Engineer: How does a small helical binder grip a surface where acidic helices lie beside greasy, aromatic loops? That is the problem at this site on the 30S ribosomal protein S5 alanine N-acetyltransferase from Clostridium.

The target: MKSTYETERLVLTILDENDSDKVVDYVVRNREFFSQVEPQREDEFYTVDFQTEELRGDFKYIQDRIFLRLWVFNKGNYDKIVGKVTVYNIVPYAFLSCHIGYKSDKDVASKGIMTESVKAGIKIMFEGYGMHRIEAYALPNNKASIRVLEKLGFIYEGMANKFLEVNGKWEDHLHYALINE

The starting binder: SEELKKEMKKFFFITVDHLVRRLTRLSKKEKKRLRKAGYEIVDEAFKNENFNDEDFAFLVEKIFDFLRRYR

Analyst: It has to reconcile charge with nonpolar packing. All structures and binding effects here are computed, with no experimental measurement behind them.

Engineer: The first candidate is Ala57Val, in the binder's third helix, where alanine touches target Phe95.

Analyst: Predicted binding is essentially unchanged. Valine meets the same ring, so its extra bulk seems to add little. The starting design remains the current lead.

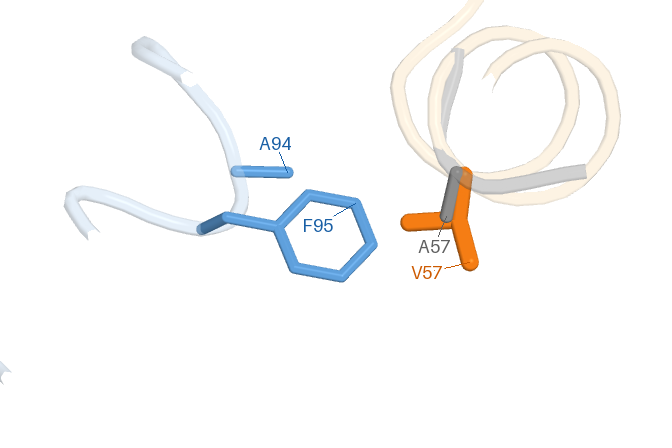
Ala57Val beside target Ala94 and Phe95, with the old side chain gray, the new one orange and target residues blue. Here and below, any dashes link polar atoms that lie close in one sampled model; the text counts only contacts that most of the models share.

Engineer: What about Phe11Tyr/Phe56Asp? Phe11, in the first helix, contacts target Ile66, Val91 and Pro92; Phe56, in the third, covers target Val91, Pro92, Tyr93 and Phe95.

Analyst: The modelled interaction gets far weaker, with no reliable placement of the binder. Burying a carboxylate against that loop is probably costly, though tyrosine's hydroxyl may contribute.

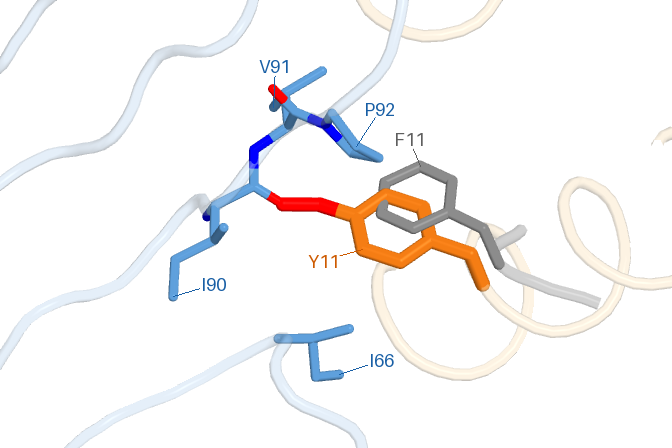
Phe11Tyr with target Ile66, Ile90, Val91 and Pro92.

Engineer: And Phe11Trp/Ile41Met? That changes the same ring, plus a second-helix residue without lasting target contact.

Analyst: This is predicted to bind more tightly and becomes the current lead. Trp11 rests on target Val91 and Pro92 but leaves Ile66, while Met41 stays off the interface. The broader ring may cover the loop better, but neither swap is isolated.

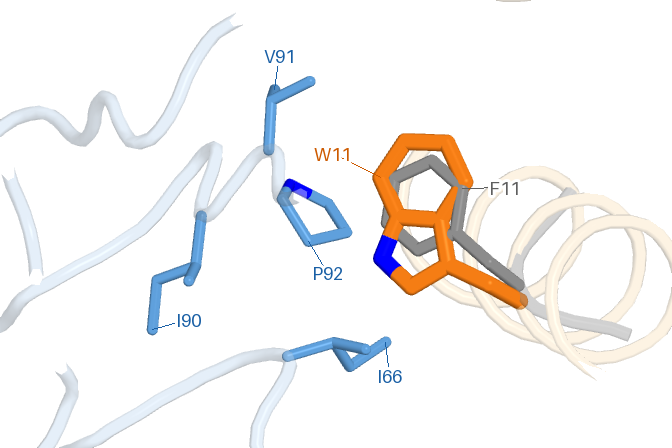
Phe11Trp with target Ile66, Ile90, Val91 and Pro92.

Engineer: Leu4Gly/Glu61Asp? The binder's Leu4 leans on target Tyr93, and its Glu61 has no consistent partner.

Analyst: Predicted binding is reduced. Gly4 loses the tyrosine, Asp61 only grazes target Phe95, and binder Phe64 leaves target Val91. Glycine removes packing and may also loosen the helix.

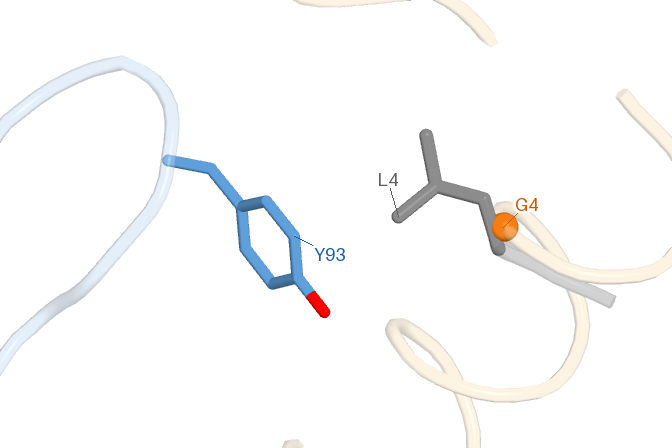
Leu4Gly beside target Tyr93.

Engineer: Take Leu4Glu/Arg25Lys/Phe64Gln. Besides Leu4's contact, the binder's loop residue Arg25 pairs with target Glu165 and touches Trp170, while Phe64 meets target Asn89 and Val91.

Analyst: It scores below the current lead. Glu4 still reaches target Tyr93, but Lys25 and Gln64 hold no steady contacts. Losing the salt bridge, the aromatic packing or both could explain it.

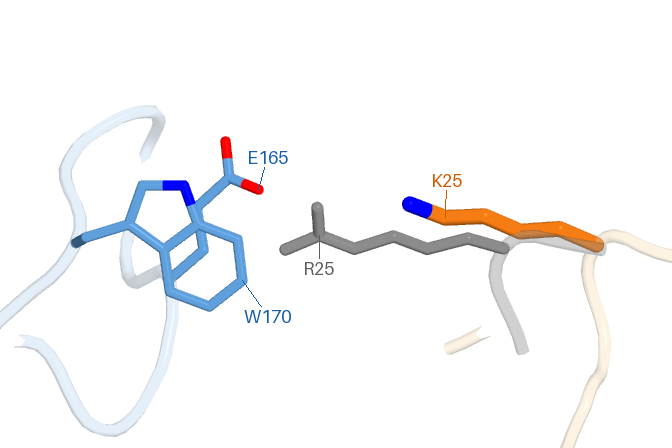
Arg25Lys with target Glu165 and Trp170.

Engineer: Trp11Val/Arg22Thr/Phe64Ile? Both rings touch target Val91, and Arg22 brushes target Tyr88.

Analyst: Predicted binding drops sharply, and the docking is uncertain. Smaller, branched side chains probably leave gaps where the rings were.

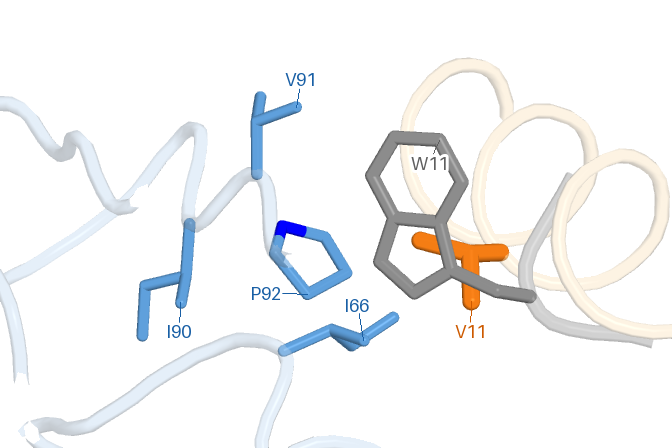
Trp11Val with target Ile66, Ile90, Val91 and Pro92.

Engineer: Suppose it is Trp11Val/Arg21Lys/Phe64Ile instead. Arg21 forms salt bridges with target Glu54 and Asp58, hydrogen-bonds to the Glu54 backbone, and lies against Gly57 and Tyr61.

Analyst: That also scores far below the current lead, without a dependable pose. Suspicion falls on the shared ring replacements, although the other swaps may matter.

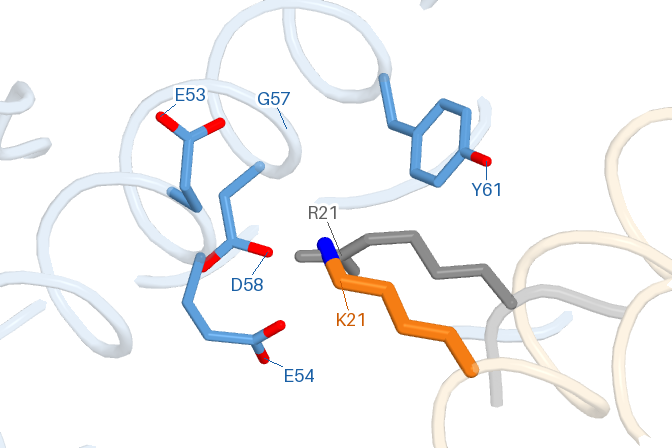
Arg21Lys with target Glu53, Glu54, Gly57, Asp58 and Tyr61.

Engineer: Asp17Ser/Leu19Pro, both in the first helix? Asp17 touches target Tyr61, and Leu19 skims target Asn89.

Analyst: It is predicted to bind much more weakly, and no convincing complex emerges. Proline lacks a backbone amide hydrogen and probably disrupts this helix; serine's share is unknown.

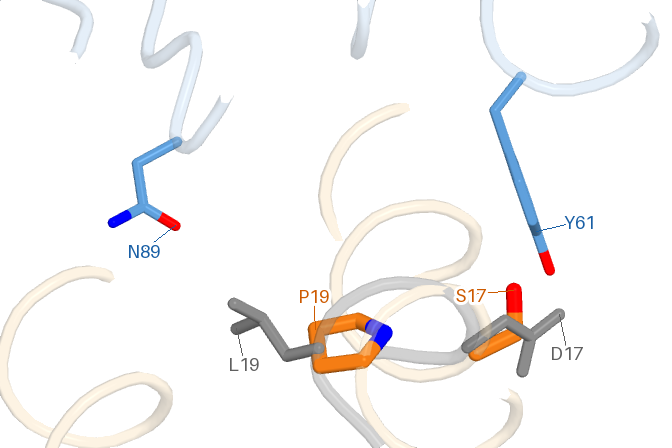
Asp17Ser/Leu19Pro with target Tyr61 and Asn89.

Engineer: What does Trp11Leu/Phe56Trp do? Both original rings sit on target Val91 and Pro92.

Analyst: The modelled interaction gets much weaker, leaving the binder's position unresolved. Leucine may fill too little space, or tryptophan at 56 too much.

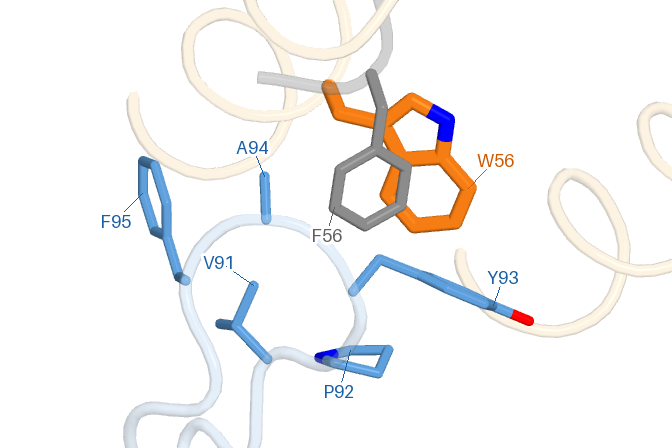
Phe56Trp with the target loop from Val91 to Phe95.

Engineer: Gly38Ala changes a second-helix residue with no stable target contact.

Analyst: Predicted binding stays about level, and the swap is not kept. Ala38 is also off the interface. Binder Arg21 slips from target Gly57, and Phe64 from target Asn89, apparently at little cost.

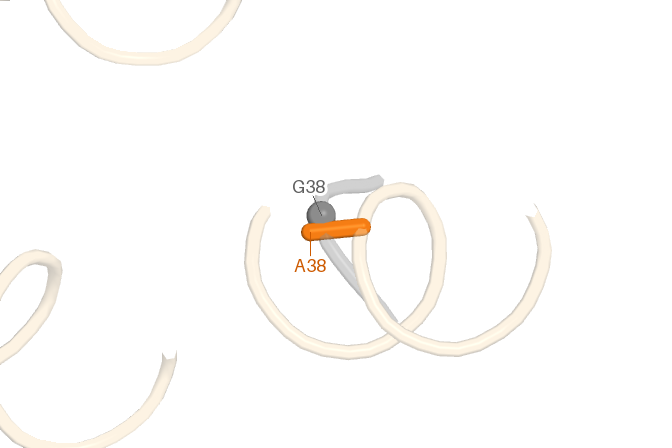
Gly38Ala, with no target residue near enough to draw.

Engineer: Ile14Met/Phe56Leu? Ile14 nestles against target Tyr61, Asp64 and Ile66, and Phe56 covers the loop.

Analyst: This scores far below the current lead, with no trustworthy binding arrangement. Both replacements are hydrophobic, so shape probably matters too, though either could be responsible.

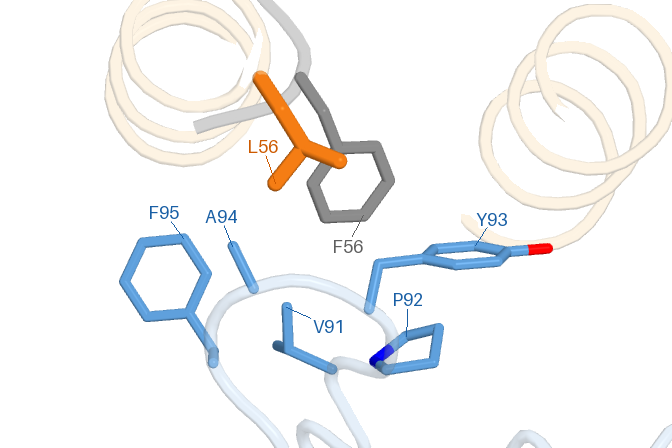
Phe56Leu with the target loop from Val91 to Phe95.

Engineer: Now Leu19Lys alone, where leucine makes only glancing contact with target Asn89.

Analyst: Predicted binding is improved, making this the current lead. Lys19 hydrogen-bonds to that asparagine, while binder Phe64 loses touch with it. A long donor side chain seems to suit the polar amide better than leucine does.

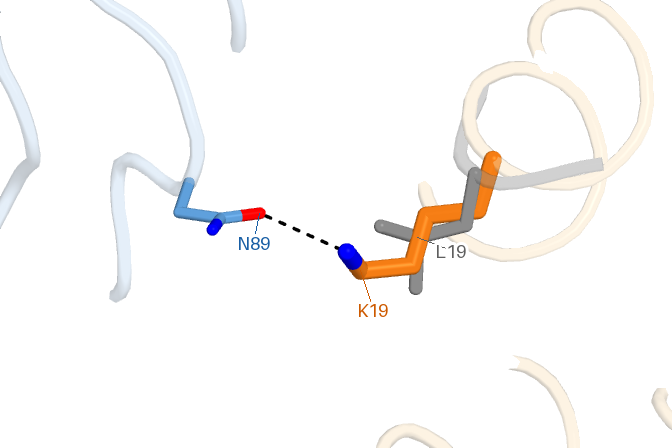
Leu19Lys beside target Asn89.

Engineer: Asp17Gln/Arg21Phe/Thr24Lys? Asp17 and Arg21 touch target Tyr61, and Arg21 now binds target Glu54 and the Glu53 backbone. Thr24, in the loop, has no regular partner.

Analyst: The modelled interaction gets stronger, and these swaps join the current lead. Gln17 keeps target Tyr61, and Phe21 lies across target Glu53, Glu54, Gly57 and Tyr61. Lys24 touches target Phe50 and pairs with Glu54. Binder Arg22 gains target Asp58 and Phe67, and binder Asp53 meets target Ala94, though Arg25 loses its salt bridge. Plausibly the ring exploits the flat space over glycine while neighboring cations serve the acids, but no swap earns individual credit.

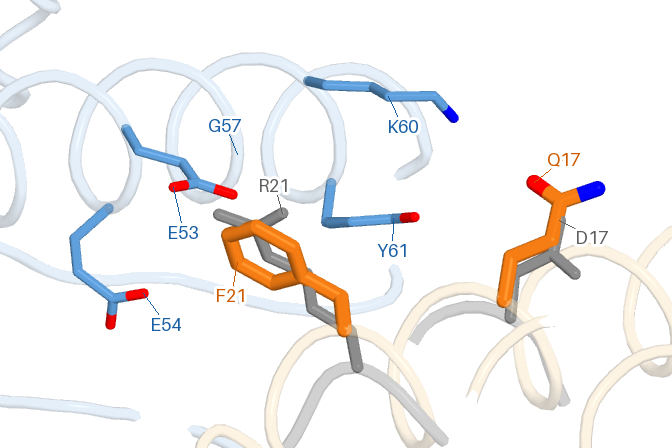
Arg21Phe and Asp17Gln with target Glu53, Glu54, Gly57, Lys60 and Tyr61.

Engineer: Trp11Ile by itself? The indole still sits on target Val91 and Pro92.

Analyst: The candidate is predicted to bind far more weakly. Ile11 touches target Pro92 and Tyr93 but loses Val91. This suggests the position needs a broad ring, consistent with the earlier valine and leucine candidates.

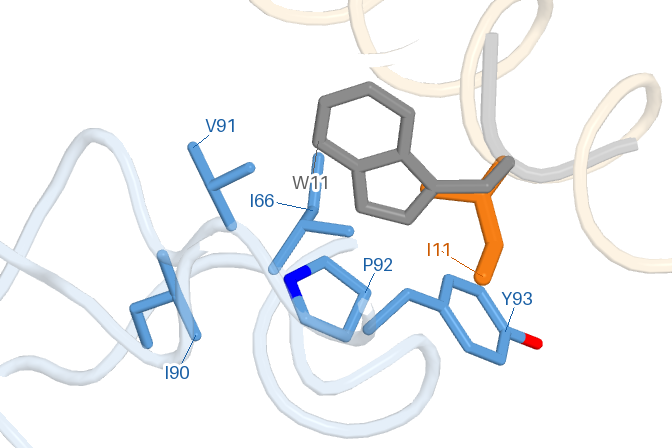
Trp11Ile with target Ile66, Ile90, Val91, Pro92 and Tyr93.

Engineer: And Ile14Val, against target Tyr61, Asp64 and Ile66?

Analyst: It scores about the same, so the current lead stands. Valine keeps those contacts, suggesting that isoleucine's extra carbon is dispensable.

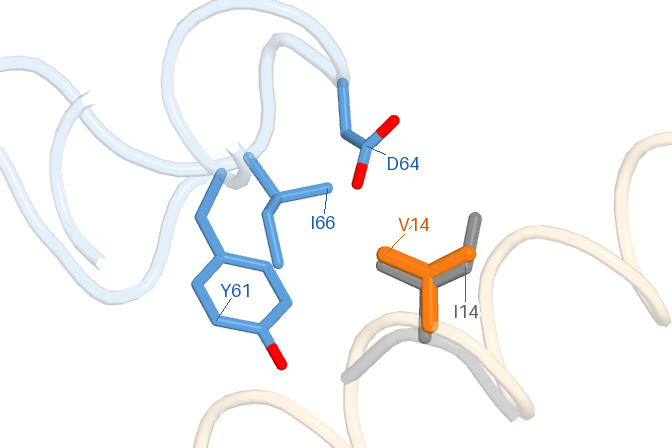
Ile14Val with target Tyr61, Asp64 and Ile66.

Engineer: Which design comes out best overall?

Analyst: The one carrying Phe11Trp/Asp17Gln/Leu19Lys/Arg21Phe/Thr24Lys/Ile41Met. It scores far above the start, with a confidently modelled interface.

Its sequence: SEELKKEMKKWFFITVQHKVFRLKRLSKKEKKRLRKAGYEMVDEAFKNENFNDEDFAFLVEKIFDFLRRYR

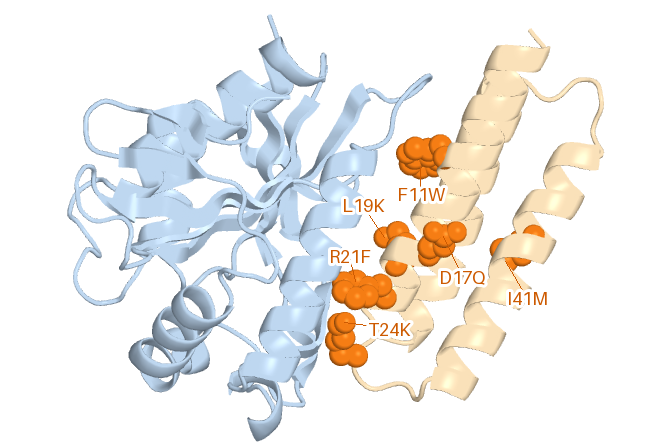
The final complex, with the target pale blue, the binder pale orange and changed side chains as orange spheres.

Engineer: So what does this target want from a binder?

Analyst: The predictions favor aromatic cover over the target's Val91 to Phe95 loop, from binder Trp11 and Phe56, supported by Leu4, Met8, Val60 and Phe64. Evidence is most direct at 11, since 56 and 64 change only alongside other swaps. Around target Tyr61, they favor a branched hydrophobe at binder position 14, with His18 alongside. Binder Gln17, Phe21 and Lys24 are favored as a group, with Arg22 and Lys24 meeting the target's acids, and Lys19 supplies a donor for target Asn89. They argue against an aliphatic residue at 11 and, less directly, against replacing Phe56, stripping Leu4's side chain or putting proline in the first helix.